# A nanobody against the helices of MntR

The only cysteine in this MntR sequence lies in a helix, at a site it shares with histidines, glutamates and a methionine. MntR is a bacterial transcriptional regulator, and the binder is a nanobody. Everything said here about structure and binding comes from computed models, with nothing measured.

Target sequence: MHLLESGEMYLETILVLSKKKPAVRSIDVGEYMGYSKPSVSRAVGLLKDGGYVIADPDGHLTLTDAGREIAEKIYERHTVLTAFLVRLGVDPETAAEDACKMEHDISDASFQTIKNRVASEE

Starting nanobody: EVQLVESGGGLVQPGGSLTLSCAASGSDVDFYLMAWYRQAPGKKRELVAGIYDSGATFYMDSVKGRFTISRDNAKNSVYLQMNSLRAEDTAVYYCAALEKGRFGKFYWGQGTLVTVSS

Folding the sequences together gives this model.
Amino acid sequence: MHLLESGEMYLETILVLSKKKPAVRSIDVGEYMGYSKPSVSRAVGLLKDGGYVIADPDGHLTLTDAGREIAEKIYERHTVLTAFLVRLGVDPETAAEDACKMEHDISDASFQTIKNRVASEE
Amino acid sequence: EVQLVESGGGLVQPGGSLTLSCAASGSDVDFYLMAWYRQAPGKKRELVAGIYDSGATFYMDSVKGRFTISRDNAKNSVYLQMNSLRAEDTAVYYCAALEKGRFGKFYWGQGTLVTVSS
Repeated sequence: MHLLESGEMYLETILVLSKKKPAVRSIDVGEYMGYSKPSVSRAVGLLKDGGYVIADPDGHLTLTDAGREIAEKIYERHTVLTAFLVRLGVDPETAAEDACKMEHDISDASFQTIKNRVASEE
Repeated sequence: EVQLVESGGGLVQPGGSLTLSCAASGSDVDFYLMAWYRQAPGKKRELVAGIYDSGATFYMDSVKGRFTISRDNAKNSVYLQMNSLRAEDTAVYYCAALEKGRFGKFYWGQGTLVTVSS
């Protein structure tokens, strides 16, 4: 895979912000993630070059189909894995941190099994 | 800004029942998980029960069969029906909710006191 874990984090952030704002810029991404402007600019540039993000003439960021596919996957994984760990008794802050470590590395089959188990248990 | 507001706490005798309610106000936030935690004096806060947006539920072992969690997604509200209460259930009960997404917040209510005593 030629997209690193950090790139996936940026794609998810753009997705999340697009649900909350009519327009998303690199400054919005930096503020949301707590990253420096140079770091965000570099990361966004790489994602544009990779075909995951498009910037319009006003600097508004949108996800390509490829970028959206990745962002949606990580968005769902993070949410489900965090909640799963919390259910098991992991402190919520720790659960979110550990979900971040897991979401990029587990197979789709393993994730789907976890998700299905959660949805069917009462 | 999202706020979780609990209600329904109070003093009850052993064997009694209470219903706790929690409503999210000022929010259009999408919650994946809503839950109840409790903290007894001098102890760590612990998860009591949770309910996913799908309706699936889970409980800590000591409350299974006595507590029932439910959720009204239209009102962004979660409820905890507590039956067969015991002295050990005495605690401050906190509503909690997990926003969807990588940077989604885990929100906490202010807490409502439940005292189980003769």

Numbering runs sequentially along each chain, without an antibody scheme. At the start, R102 in the binder's CDR3 lies against that cysteine, C100, and pairs with the target's E12 and E103. CDR1 and other parts of CDR3 cover the target helix around T79 and A83, while CDR2 reaches R87 and the C-terminal end. Each mutant is compared with the reference, the best design so far, and its changes carry forward only if it replaces that reference.

## The three loops across the helical face

Y32->N + S54->R + T57->F is predicted to be harmful. In CDR1, the binder's Y32 rests on target T79, V80 and A83, whereas the two CDR2 residues only graze the C-terminal end. Losing the aromatic cover may matter, but the mutant cannot be placed reliably, so no single change takes the blame.

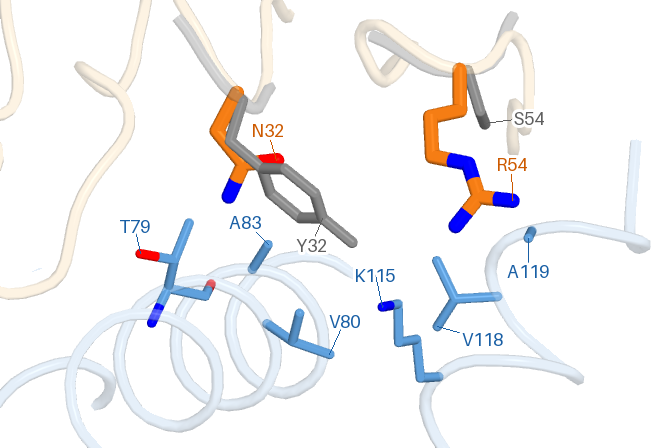
Y32->N and S54->R overlaid on the earlier pose near target T79, A83 and A119, with old side chains gray, new ones orange and target residues blue. In every panel, a dashed line is a polar contact in that particular model; the description keeps to bonds found in a majority of the models.

With Y32->F + Y52->F + R102->V, we expect a weaker binder. Both tyrosines keep their rings, including the one at CDR2 position 52 that meets target V118. Valine, however, cannot reproduce the arginine's salt bridges to target E12 and E103. That is the largest chemical loss, though there is no dependable complex to inspect.

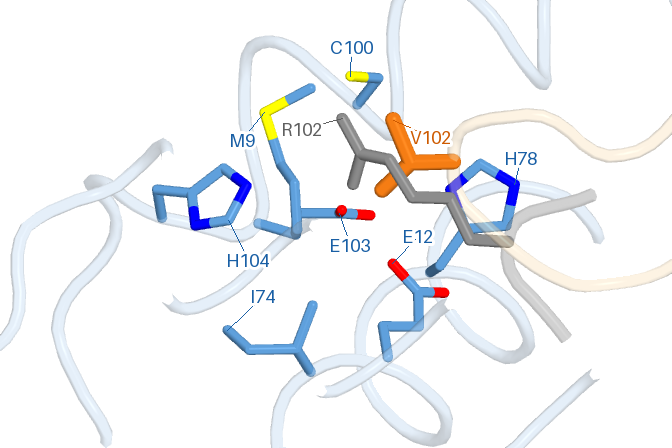
R102->V among target M9, E12, H78, C100 and E103.

Y52->N + F58->L + G101->F is also predicted to be harmful. It removes the CDR2 rings lying on target V118 and R87, and adds bulk where the CDR3 backbone hydrogen-bonds to target T79. Either lost packing or crowding could explain why the model finds no convincing placement.

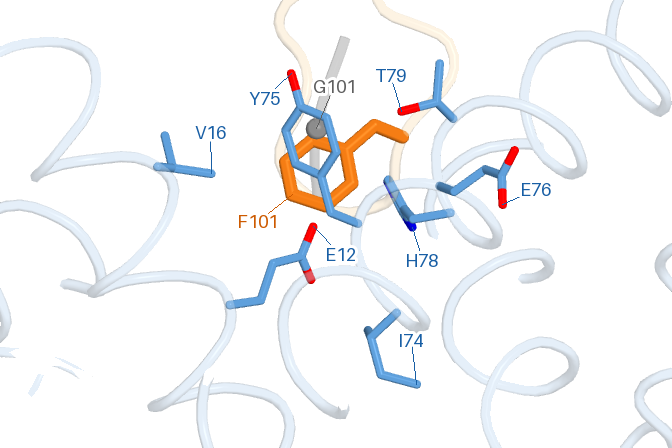
G101->F laid onto the earlier pose, beside target Y75, H78 and T79.

T57->R + L98->Y + F103->L is predicted to be helpful and becomes the reference. In CDR2, R57 turns a glancing contact into a salt bridge and a backbone hydrogen bond with target E121. In CDR3, Y98 lies on target T79 and T82, where leucine met T82 and A83, and adds a hydrogen bond to T82. L103 keeps target Y32 but lets go of M33. The new polar groups suit their partners, although the credit cannot be divided.

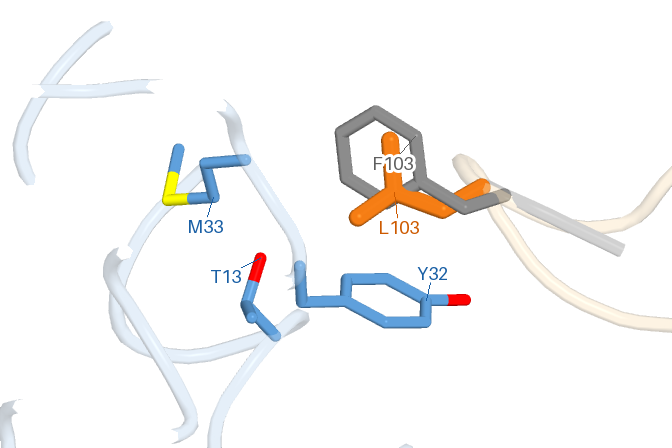
F103->L beside target T13, Y32 and M33.

G55->A + R57->S + Y98->E is predicted to be harmless, with no gain, so the reference stays. CDR2 position 55 remains marginal, S57 holds target E121 by a hydrogen bond, and E98 still lies against target T79 and T82. Apparently neither the arginine's salt bridge nor the tyrosine ring is indispensable.

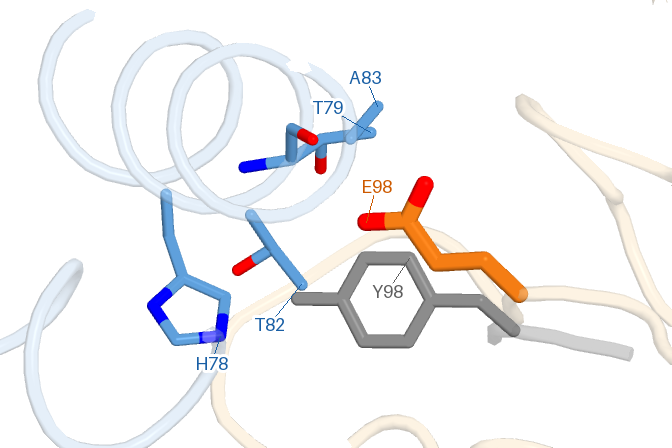
Y98->E against target T79, T82 and A83.

## CDR3 and the flanking contacts

K100->G, alone in CDR3, is expected to give a stronger binder and is carried forward. The lysine leans on target T79, while glycine hardly reaches the surface. Around it, binder F31 gains target K19, framework Y37 gains P92, and binder E99 hydrogen-bonds to target Y32. The binder's own Y32 loses its hold on the helix. Removing the long side chain probably lets the loops settle differently.

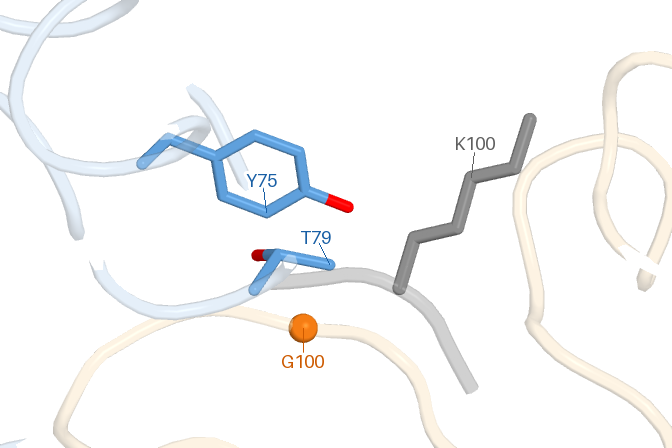
K100->G next to target Y75 and T79.

The prediction for D28->N + F58->Y + Y59->L is harmless but no better, and the changes are not kept. CDR1 position 28 has no stable partner in either form. In CDR2, Y58 retains target R87 but loses E122, and L59 gives up a backbone hydrogen bond to that same glutamate. Gains elsewhere, including a salt bridge from binder R102 to target E12, may compensate.

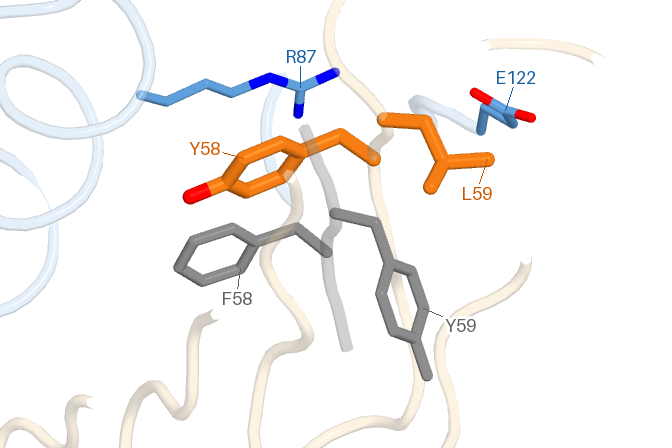
F58->Y and Y59->L with target R87 and E122.

S27->D + G104->P + Y107->F is expected to be a much weaker binder, and has no trustworthy placement. In the reference, CDR1 S27 and CDR3 Y107 merely brush target K20, and G104 brushes target Y32, so lost contacts explain little. Proline may forbid a backbone shape that glycine allows in CDR3.

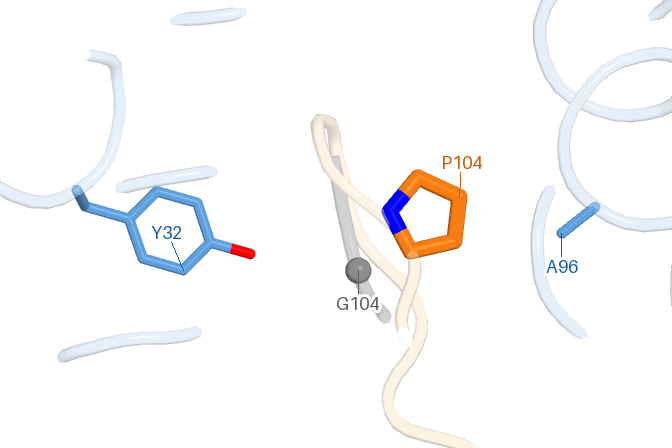
G104->P near target Y32 and A96.

F58->I + E99->D + R102->T is predicted to be very harmful. I58 loses the ring's contacts with target R87 and E122. D99 keeps its bonds to target K20 and Y32 but drops the backbone bond to Y75. T102 hydrogen-bonds to target E12, H78 and E103, yet lacks the salt bridge that arginine now makes to E5. The new hydrogen bonds seem a poor trade for the lost charge and packing.

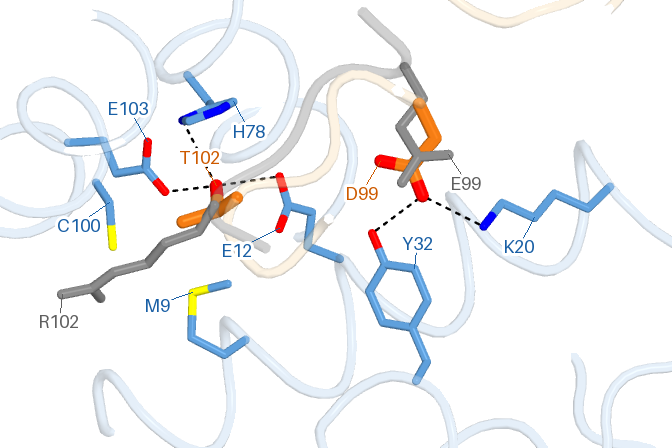
R102->T and E99->D with target E12, K20, Y32, H78 and E103.

G100->R is expected to make a weaker binder. Arginine adds contact with target Y75 and T79, and the binder's Y32 returns to the helix, but binder F31 loses target K19 and E99 loses target Y32. This largely reverses the rearrangement seen with glycine, suggesting that a long, basic side chain here favors a poorer seating.

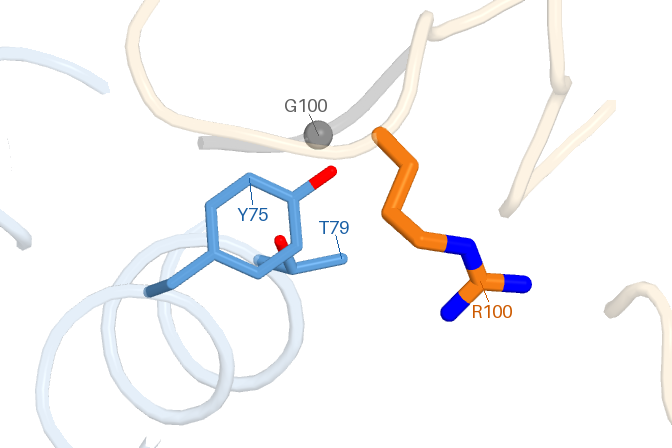
G100->R by target Y75 and T79, with the old binder laid onto the new pose.

On its own, F58->Y is predicted to be harmless, leaving the reference unchanged. Either ring lies against target R87 and E122, so the shared aromatic face appears to do the work, with little added by the hydroxyl.

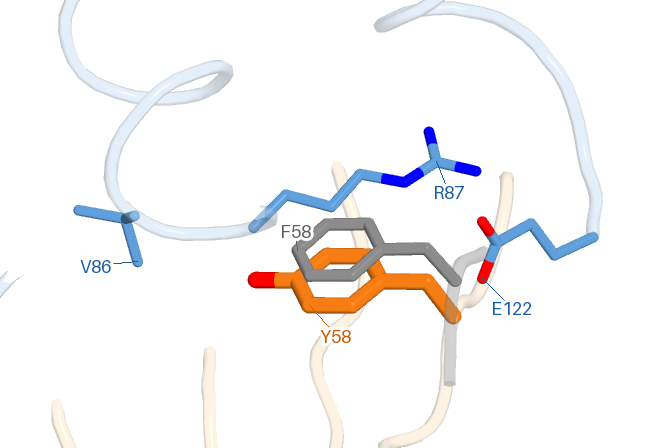
F58->Y beside target V86, R87 and E122.

A much weaker binder is expected from F31->Q + R57->K + F106->V. In the reference, F31 lies along target K19 and K20, R57 pairs with E121, and F106 in CDR3 covers T82, V86 and P92. Lysine preserves the charge, so the missing rings are likelier causes, but the mutant's pose is too uncertain to tell.

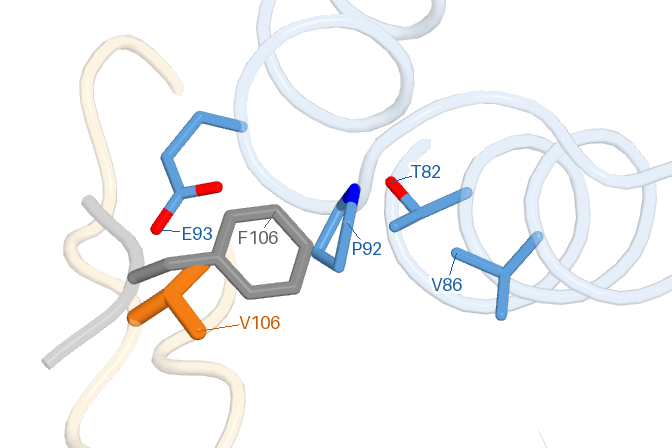
F106->V facing target T82, V86 and P92.

G101->I + R102->D + L103->V is predicted to be severely harmful, and no reliable complex emerges. The reference G101 backbone bonds to target H78 and T79, while L103 meets M9 and M33. Isoleucine could crowd that close approach, aspartate brings negative charge toward target E5 and E12, and valine shortens the reach to the methionines. Any of these may contribute.

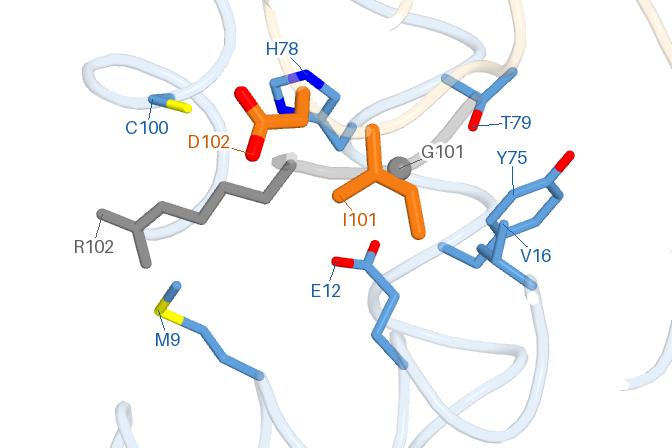
R102->D and G101->I superposed on the earlier pose, among target E12, H78, T79 and C100.

## CDR2 and the target's C-terminal end

V29->L + F58->Y + Y59->L is predicted to be helpful, and all three changes enter the reference. Position 29 in CDR1 has no lasting target contact before or after. Y58 keeps target R87, the hold of positions 58 and 59 on E122 fades, and binder L33 shifts from target A83 to T79. The same CDR2 pair is neutral alongside D28->N, which hints at an indirect effect of L29 on loop shape. The contacts themselves do not explain the gain.

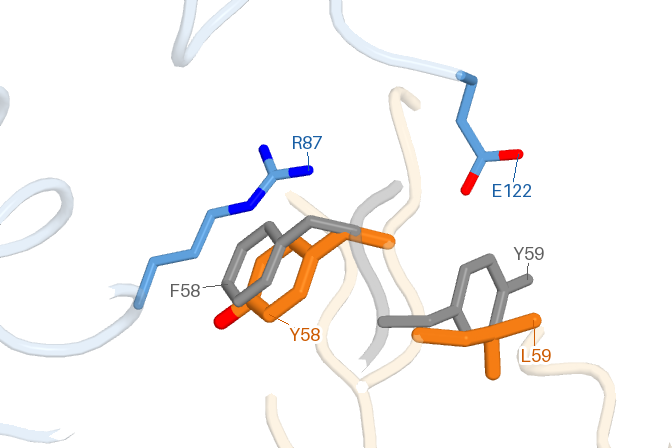
F58->Y and Y59->L near target R87 and E122.

For Y52->L + R57->T + G100->R, the expectation is a far weaker binder, without a credible pose. R57 by now only skims target E121 and E122. Suspicion therefore falls more on removing the ring from target V118 and on filling position 100, where arginine alone is already unfavorable.

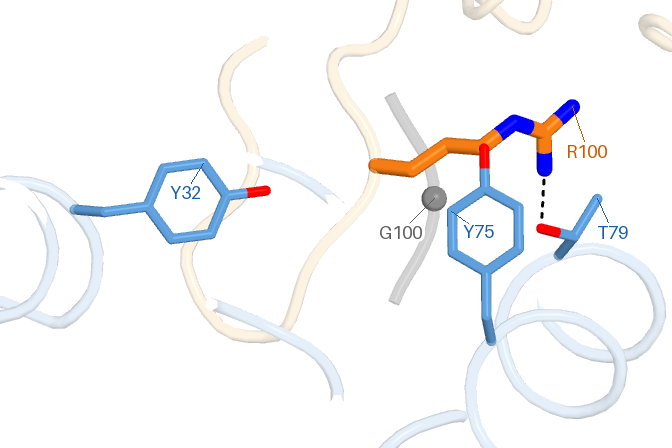
G100->R with target Y32, Y75 and T79.

## Around the tip of CDR3

K105->N is predicted to be harmless, but brings no advantage and is not kept. Both side chains make only fleeting contact with target Y32, which fits a tolerant position. A new salt bridge from binder K64 to target E122 makes no evident difference.

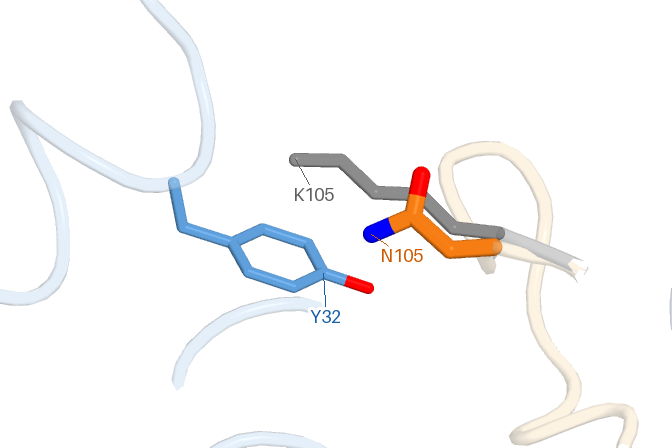
K105->N beside target Y32.

The single change G101->H is predicted to be very harmful. Glycine brings the backbone close enough to hydrogen-bond to target T79, and with histidine the nanobody has no well-defined placement. There is probably no room for a large side chain, consistent with the mutants carrying phenylalanine or isoleucine here.

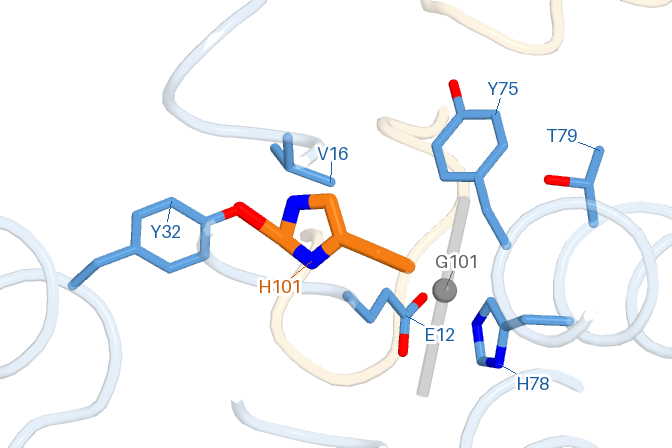
G101->H surrounded by target E12, V16, Y75, H78 and T79.

G104->S is expected to yield a much weaker binder, again with no secure pose. The glycine scarcely meets target Y32, so direct contacts offer little explanation. Since even serine is poorly tolerated, and the proline mutant fares similarly, the loop may need glycine's backbone freedom or its minimal size.

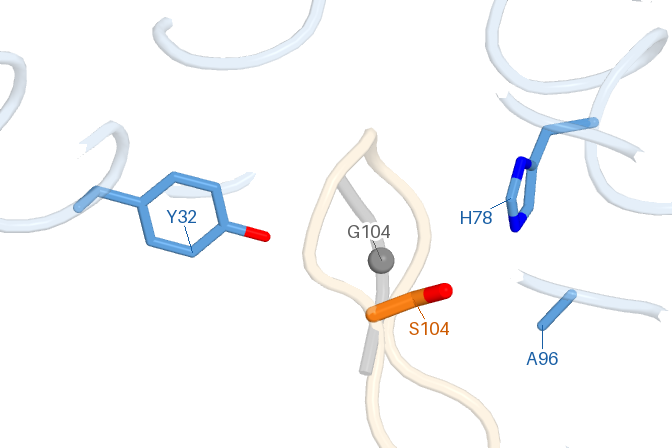
G104->S near target Y32, H78 and A96.

A56->S + Y58->F + R102->V is predicted to be strongly harmful. CDR2 position 56 stays peripheral, and F58 keeps target R87. V102 retains only target M9, losing the E5 salt bridge, the backbone bond to E12 and the contacts with H78 and C100. Neighboring G101 also loses its bond to target T79. Valine is the likeliest cause, although it is not tested alone.

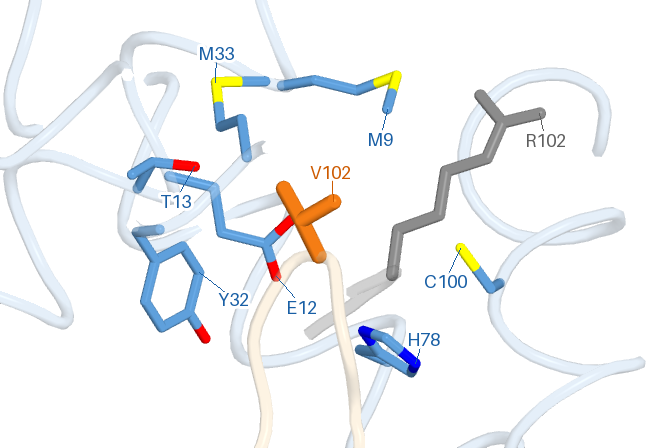
R102->V with target M9, E12, H78 and C100.

## The whole interface

The best design is the reference established by V29->L + F58->Y + Y59->L, which also carries T57->R + L98->Y + F103->L and K100->G. It is expected to be a much stronger binder than the starting nanobody, and its interface is modelled with confidence.

Final nanobody: EVQLVESGGGLVQPGGSLTLSCAASGSDLDFYLMAWYRQAPGKKRELVAGIYDSGARYLMDSVKGRFTISRDNAKNSVYLQMNSLRAEDTAVYYCAAYEGGRLGKFYWGQGTLVTVSS

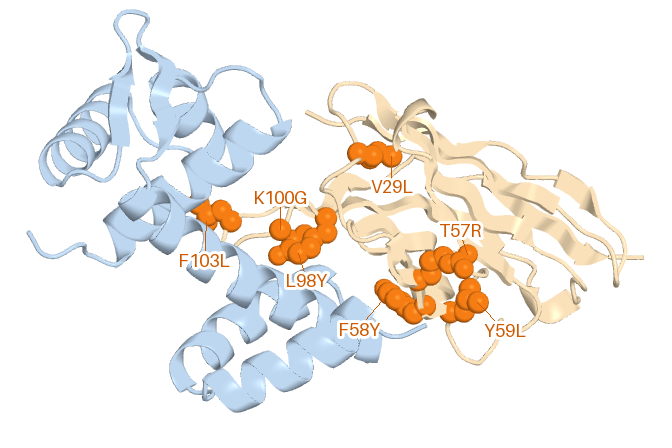
The final complex, with MntR pale blue, the nanobody pale orange and side chains that differ from the start as orange spheres.

Above all, the predictions favor a CDR3 that presents a long, positive side chain among glycines. Binder R102 lies along target M9, H78 and C100 and pairs with a nearby glutamate. Every mutant replacing it does worse, though always with other changes present. Single changes support glycine at binder positions 100, 101 and 104.

Around this core, the models favor an acid at binder 99 for target K20 and Y32, and a hydrophobic residue such as leucine at 103 for target M9 and M33. They also retain aromatic rings, whose individual contributions are less certain: binder F31 on target K19 and K20, Y52 on V118, phenylalanine or tyrosine at 58 on R87, and F106 on T82 and P92. Binder positions 55, 57, 98 and 105 appear more forgiving.

The predictions argue against long basic residues at binder 100, bulk at 101, short or acidic residues at 102, and serine or proline at 104. An added contact seems worth having only if CDR3 can still sit closely against the helices.